# Designing a nanobody against a DUF4325 protein

Our target is a DUF4325 domain-containing protein from the Bacteroidota/Chlorobiota group.

Target sequence: MNNTIINLEEYRTPSAKVFSGRPRGKEVREKSGIDELENKFDKIEIIIPDDIYAINPSFLEEFLLNIVTKLKEDDFYKRIKFTTHGEYEIEEDLHEAVSRILKKYNALA

Starting nanobody, numbered sequentially rather than by an antibody scheme: EVQLVESGGGLVQPGGSLTLSCAASGSTSNIFLMAWYRQAPGKKRELVAEITRRGRIKYMDSVKGRFTISRDNAKNSVYLQMNSLRAEDTAVYYCAARLREPGGLRERHWGQGTLVTVSS

Folding the sequences together gives this model.
Amino acid sequence: MNNTIINLEEYRTPSAKVFSGRPRGKEVREKSGIDELENKFDKIEIIIPDDIYAINPSFLEEFLLNIVTKLKEDDFYKRIKFTTHGEYEIEEDLHEAVSRILKKYNALA
Amino acid sequence: EVQLVESGGGLVQPGGSLTLSCAASGSTSNIFLMAWYRQAPGKKRELVAEITRRGRIKYMDSVKGRFTISRDNAKNSVYLQMNSLRAEDTAVYYCAARLREPGGLRERHWGQGTLVTVSS
């Protein structure tokens, strides 16, 4: 079983302490190849730079849109892990983003 | 690990009220959220209400204004006050919890469910 890593440092605007904005979320989804990596690997570890203050739900919603829609909630949390040595705790923002994605998906079904 | 025990289900007339309770035991310190789901015959299980550790609350649209979720941290318990009950609220109601783990949230833990029947 193969795991892979996406290091968000590679996608940070220099000196930025926040990941925010829907266009940025879409850009990072495309540049990281997260949707393609989900097909190839059993687990994806996403590394948050240790000096980040926040990753906004709007950014996460666009970044994770496709894999959350495909995997649904439980499989997403089984296969995608966010790691940091920093102080930021992603769980509330992540829960909000996942909930927004799934509400949109269910409304279109 | 975490164990969830629901109570308070029963038969009630339309327009009536009922309070569901869910007590969590075991390794409760990592609970990120607790929630109520329901499943009517022939339908998918759906979220009714949830409350996070920080107190953020969500309701499904059809119960908003009629149902209230609350928690008692001292008893590791959550409650669902159901008012103005309708026939379409008839379902098995399940307590659920998500625990934090490093890097994310664990799969939901489920209770066994408690039946609510709204009938004349």

Every structure and binding outcome here is a computer prediction, not a measurement.

## CDR3 and CDR1 around the target's Glu91

We begin with Glu101Arg/Leu105Ile, in the binder's CDR3 loop, and this variant is predicted to bind worse. Originally, Glu101 forms a salt bridge with the target's Lys81, while Leu105 rests against target Tyr77 and Glu91. The variant has no reliable bound structure, so we can only suspect repulsion between arginine and lysine. We keep the starting design.

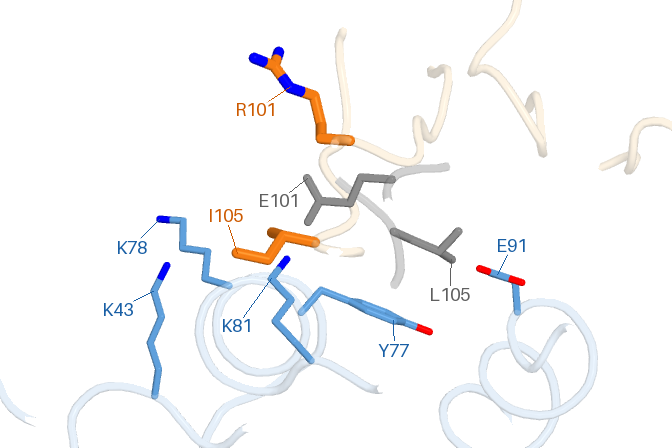
Glu101Arg/Leu105Ile overlaid on the earlier pose near target Tyr77, Lys81 and Glu91, with old side chains gray, new ones orange and target residues blue. Only one of the repeated predictions is pictured each time, with dashes for its possible hydrogen bonds; the discussion ignores those that don't recur across predictions.

Next, Phe32Tyr/Glu101Tyr is modelled as an affinity-reducing change. Phe32, in CDR1, lies against the target's Glu91, Glu92 and His95. We add a hydroxyl to that ring and again remove the charge that pairs with target Lys81. With the new contacts uncertain, either could be responsible.

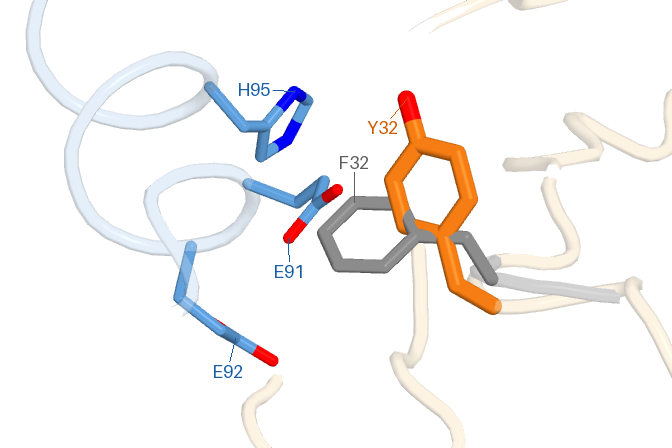
Phe32Tyr overlaid on the earlier pose, beside target Glu91, Glu92 and His95.

Following Leu33Asp/Arg100Lys, predicted affinity decreases relative to the start. The binder's Leu33 touches target His95, and its Arg100 pairs with target Glu89 and Glu91. We cannot place this variant reliably, but lysine keeps the positive charge, whereas aspartate brings a negative one toward an acidic helix, which may be unwelcome.

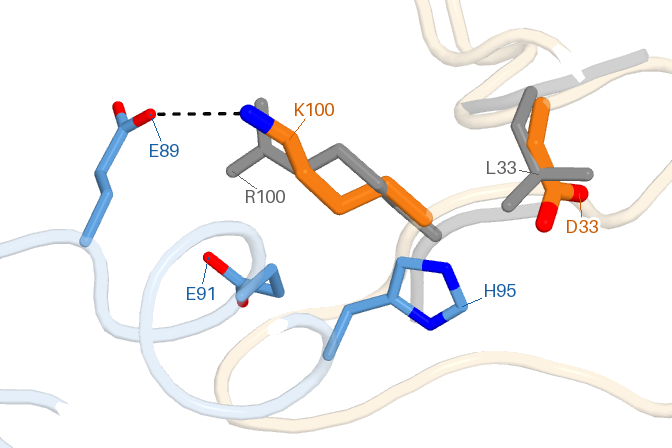
Leu33Asp/Arg100Lys with target Glu89, Glu91 and His95.

Now compare Arg100Tyr/Leu105Trp with the starting design: the better predicted binder is the starting design. Tyrosine cannot reproduce arginine's salt bridges to target Glu89 and Glu91, and tryptophan needs more room than leucine beside target Tyr77. Both costs are plausible, though no dependable structure confirms either.

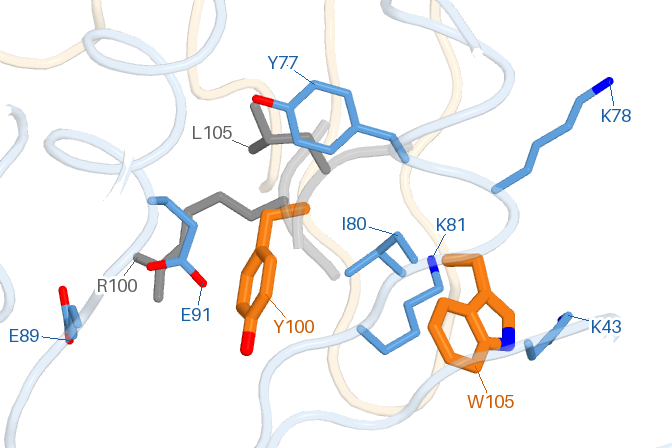
Arg100Tyr/Leu105Trp overlaid on the earlier pose, near target Tyr77, Lys81, Glu89 and Glu91.

Then Arg106Leu on the binder: predicted binding is up. This CDR3 arginine has no lasting partner, whereas leucine settles against the target's Tyr77 and Glu91. A nonpolar side chain probably suits the tyrosine ring and the glutamate's carbon stem.

CDR2 adjusts too. The backbones of binder Arg53 and Arg54 now hydrogen-bond to target Glu92, and Arg54 moves its salt bridge from target Glu89 to Asp93. Meanwhile, binder Arg56 loses its bridge to target Glu92, and binder Arg98 stops packing against target Glu73. We carry Arg106Leu forward.

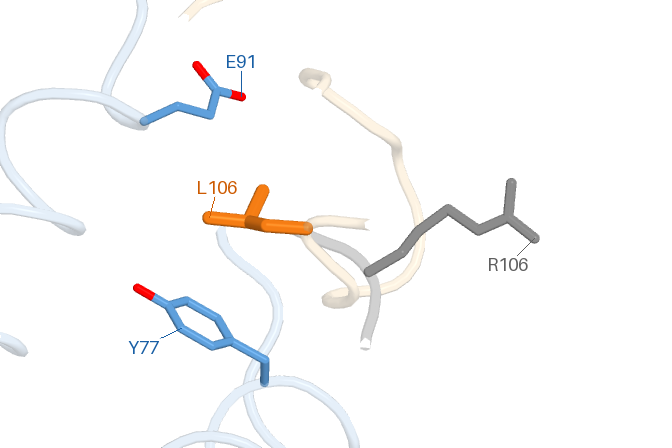
Arg106Leu with target Tyr77 and Glu91.

## The loops facing the target's Glu92 and His95

We examine Thr52His, and the computed result is a large loss relative to the best design so far. Thr52, in CDR2, both nestles against the target's Glu92 and hydrogen-bonds to it. Histidine may fail to reproduce that geometry, but its placement is too uncertain to tell.

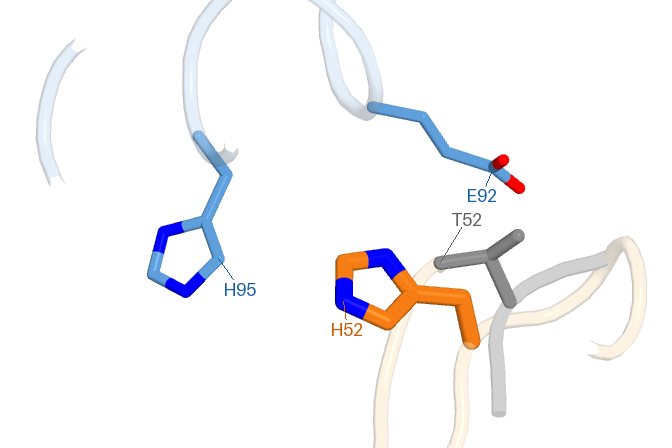
Thr52His with target Glu92 and His95.

The Leu33Arg/Arg98Leu variant is expected to bind far worse. It puts a charge where leucine meets the target's His95, and removes the CDR3 arginine that pairs with target Glu73. No trustworthy complex emerges, and this design alone cannot separate the two effects.

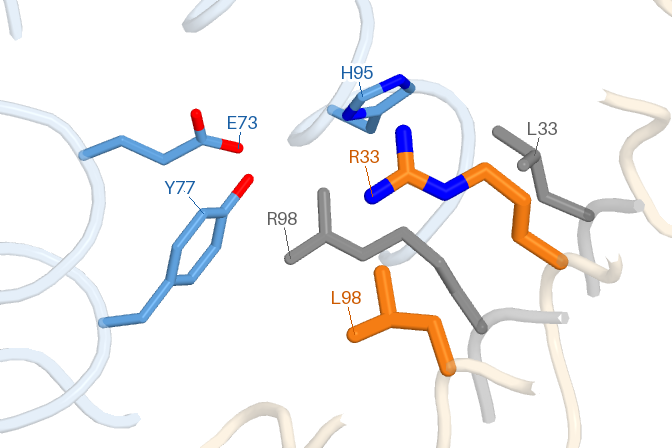
Leu33Arg/Arg98Leu with target Glu73, Tyr77 and His95.

In the modelled complex, Arg54Lys/Arg98Leu is a strongly affinity-enhancing change. Binder position 98 trades its salt bridge with target Glu73 for packing against target Tyr77 and His95. Lys54 keeps the packing and backbone hydrogen bond with target Glu92, but gives up arginine's bridges to target Glu92 and Asp93 and its bond to the Glu89 backbone.

Nearby, binder Leu105 gains contact with target Lys78 and Lys81, and binder Arg56 switches from target Asp93 to Glu96. Leucine against aromatic rings is an attractive explanation, but the mutations arrive together and share the credit. We carry both forward.

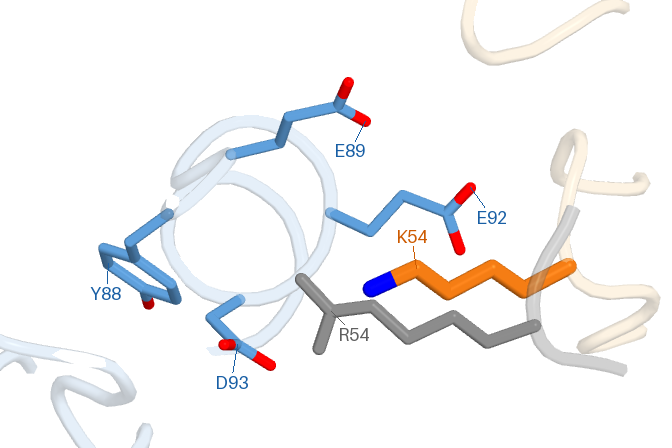
Arg54Lys with target Glu89, Glu92 and Asp93.

With Leu33Arg/Arg53Lys, predicted affinity falls sharply from that new reference. Arg33 still touches the target's His95 and even adds a hydrogen bond. Lys53 retains the backbone bond to target Glu92 but loses the salt bridge to target Glu89. Notice that an extra hydrogen bond need not pay off, perhaps because pulling a charged group out of water is costly.

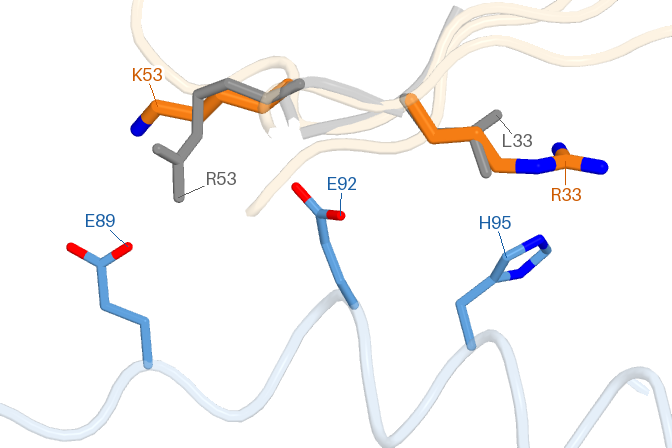
Leu33Arg/Arg53Lys with target Glu89, Glu92 and His95.

Between Arg53Lys/Arg100Gly and the best design so far, the prediction favors the latter by a wide margin. Binder Arg53 pairs with target Glu89, while Arg100 at this stage only grazes target Phe82 and Glu91. Losing that pairing could matter, or glycine could loosen CDR3; the variant's contacts remain unresolved.

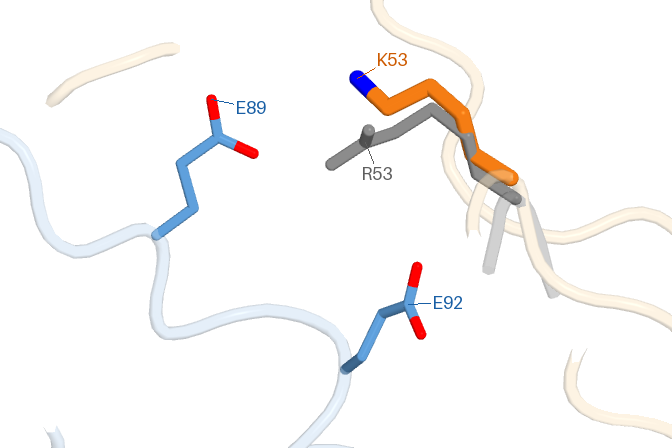
Arg53Lys with target Glu89 and Glu92.

Now Thr52Tyr/Arg100Lys: predicted binding is about flat. Tyr52 gives up threonine's hydrogen bond but lies against the target's Glu92 and His95. Lys100 packs and forms a salt bridge with target Glu91, and binder Lys54 picks up target Glu89. Gains and losses may cancel, and size alone now seems a poor explanation for Thr52His. We adopt neither mutation.

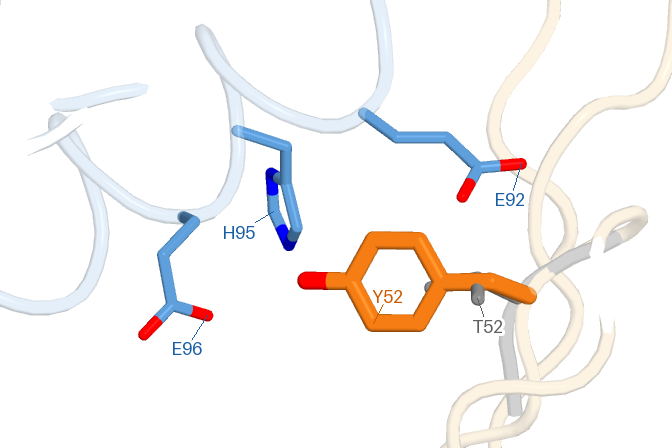
Thr52Tyr with target Glu92, His95 and Glu96.

## Contacts along the target's acidic helices

For Glu50Ala/Arg108Asn, the computed result is a large loss. Alanine cannot make Glu50's hydrogen bond to the target's His95. In CDR3, Asn108 hydrogen-bonds to target Glu73, where arginine forms salt bridges with Glu73 and Asp74.

The binder's framework finds new contacts, including bonds from Tyr37 to target Glu73 and His95, but CDR2 loses its backbone bonds to target Glu92 and its bridge to Glu96. The replacements apparently fall short.

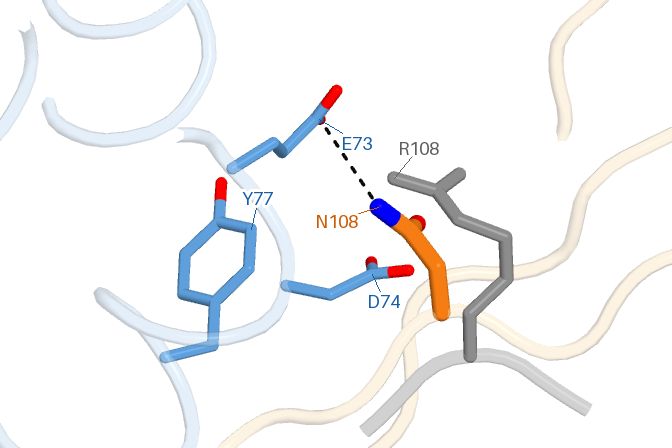
Arg108Asn with target Glu73, Asp74 and Tyr77.

On its own, Leu33Arg gives a variant predicted to bind far worse. Although it has no convincing bound arrangement, it isolates the mutation, which could be enough to explain both earlier losses involving it. The spot beside the target's His95 seems to prefer compact, uncharged leucine, despite the surrounding acids.

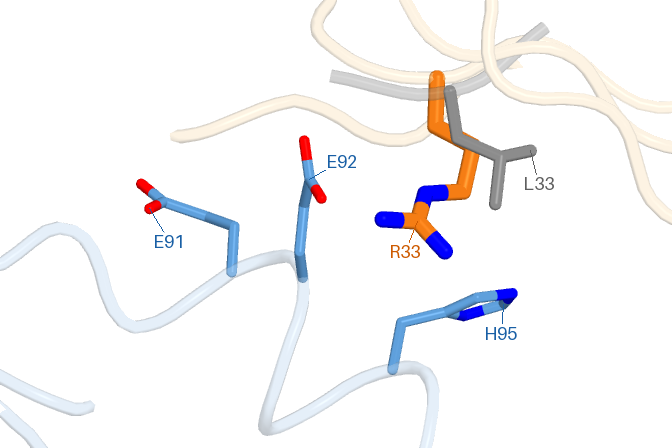
Leu33Arg with target Glu91, Glu92 and His95.

In CDR2, Arg53Gln/Arg56Ser is modelled as a strongly affinity-reducing change. Gln53 keeps the backbone bond to the target's Glu92 but loses the salt bridge to Glu89. Ser56 has no stable partner, where arginine reaches target Glu96. This suggests that positive charge matters at one or both positions.

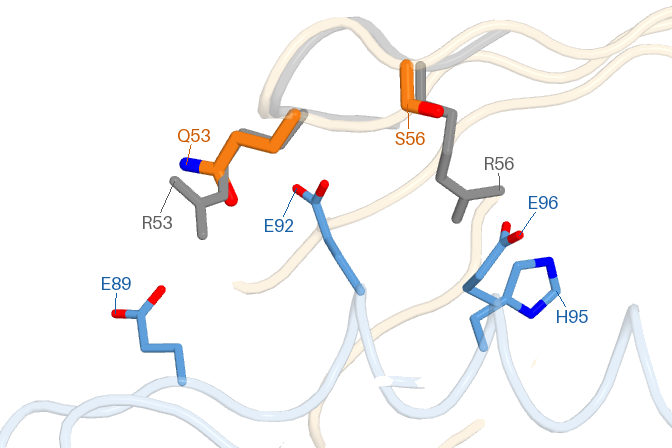
Arg53Gln/Arg56Ser with target Glu89, Glu92 and Glu96.

## Around the target's Lys81, Tyr77 and Glu91

Following Gly103Trp, expected affinity drops steeply. Gly103, in CDR3, hydrogen-bonds through its backbone to the target's Lys81, on a strand. A bulky indole may obstruct that close approach, though we have no firm structure to show it.

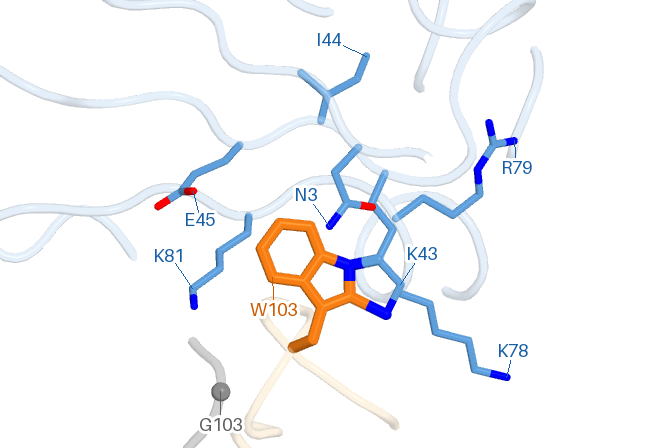
Gly103Trp with target Lys43, Lys78, Arg79 and Lys81.

Of Gly103Thr/Leu106Ile and the best design so far, the better predicted binder is the variant. Thr103 preserves the backbone bond to target Lys81, so glycine is not required. Ile106 stays against target Tyr77 but leaves Glu91, and binder Leu98 loses its own contact with Tyr77. These contacts do not explain the gain; possibly the beta-branched side chains steady the loop. We keep both mutations.

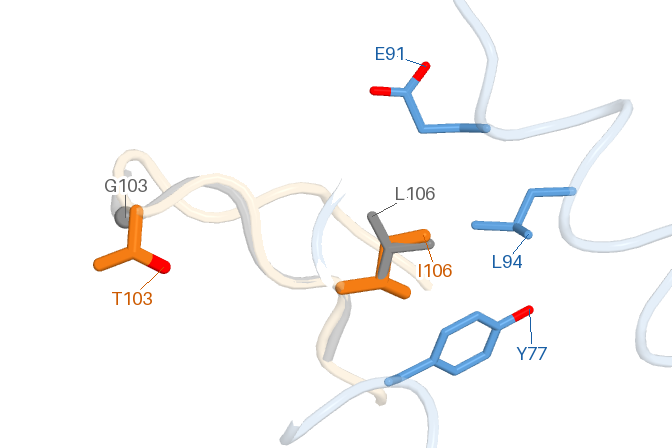
Gly103Thr/Leu106Ile with target Tyr77, Glu91 and Leu94.

Next, Ile106Gly: predicted binding is far down. Glycine only brushes the target's Tyr77, and the binder shifts. Its Phe32 and Glu50 gain packing around target His95, but its backbone bonds to target Glu92 and Lys81 disappear. With leucine and isoleucine both faring well here, we can infer that nonpolar bulk at 106 helps hold the binder in position.

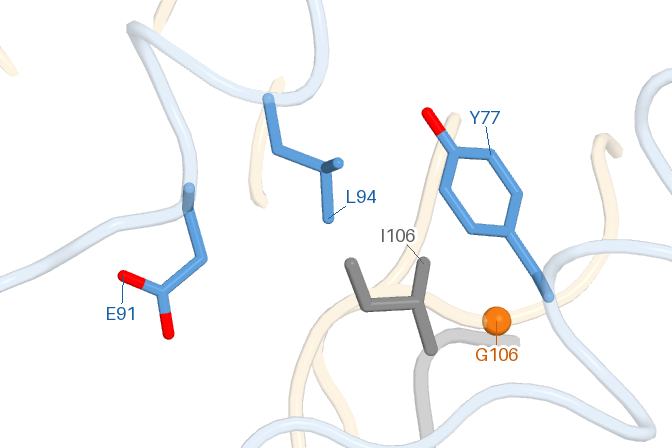
Ile106Gly with target Tyr77, Glu91 and Leu94.

We examine Phe32Val/Arg108Asn, and the prediction is a large loss against the best design so far. Valine removes the ring that lies on the target's Glu91, and asparagine removes the charge that pairs with target Glu73 and Asp74. The new arrangement is unclear. Both designs containing Arg108Asn fare badly, but neither isolates it.

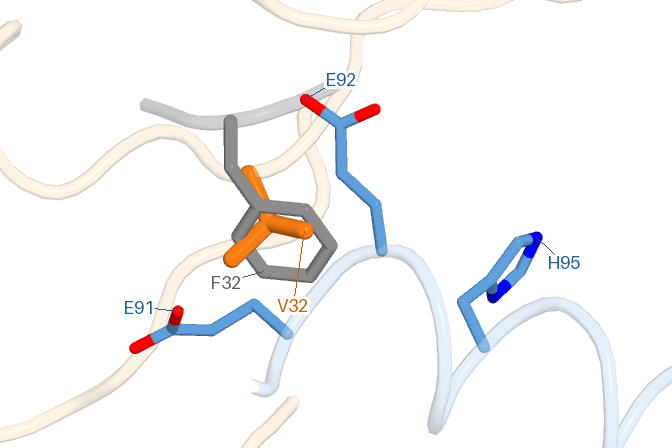
Phe32Val overlaid on the earlier pose, beside target Glu91, Glu92 and His95.

## The whole interface

Our best design overall carries Arg54Lys/Arg98Leu/Gly103Thr/Arg106Ile. It is predicted to bind far better than the start, with a confidently modelled interface.

Its sequence: EVQLVESGGGLVQPGGSLTLSCAASGSTSNIFLMAWYRQAPGKKRELVAEITRKGRIKYMDSVKGRFTISRDNAKNSVYLQMNSLRAEDTAVYYCAALLREPTGLIERHWGQGTLVTVSS

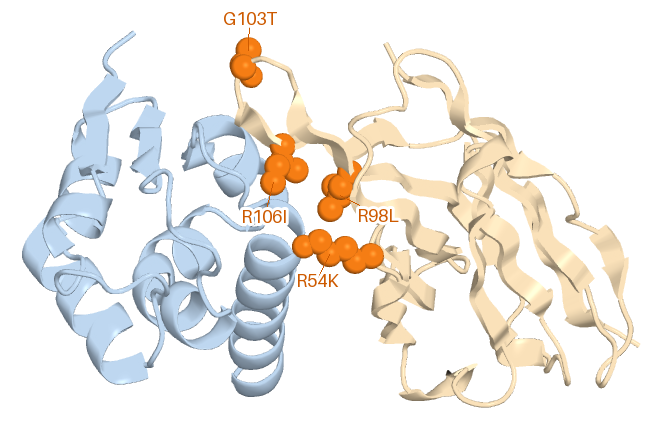
The final complex, with the target pale blue, the binder pale orange and side chains that differ from the start as orange spheres.

So what does this target want? The predictions favor nonpolar side chains on its rings: binder Leu33 and Leu98 on target His95, and isoleucine or leucine at binder position 106 on target Tyr77. Binder Phe32 on target Glu91, and binder Leu105 on target Lys78 and Lys81, extend that packing.

Around it, they favor positive charges with specific partners, chiefly binder Arg108 with target Glu73 and Asp74, and basic CDR2 residues along the acidic stretch from target Glu89 to Glu96, although that evidence comes from paired mutations. The best design also pairs binder Arg100 with target Glu91 and binder Lys58 with target Glu96. It keeps hydrogen bonds from binder Glu50 to target His95, from Thr52 and the CDR2 backbone to target Glu92, and from the backbone of a small residue at binder position 103 to target Lys81.

On the binder, the predictions argue against arginine at 33, histidine at 52, tryptophan at 103 and glycine at 106. Even on this acidic surface, they favor positive charge only in certain places, with nonpolar packing in between.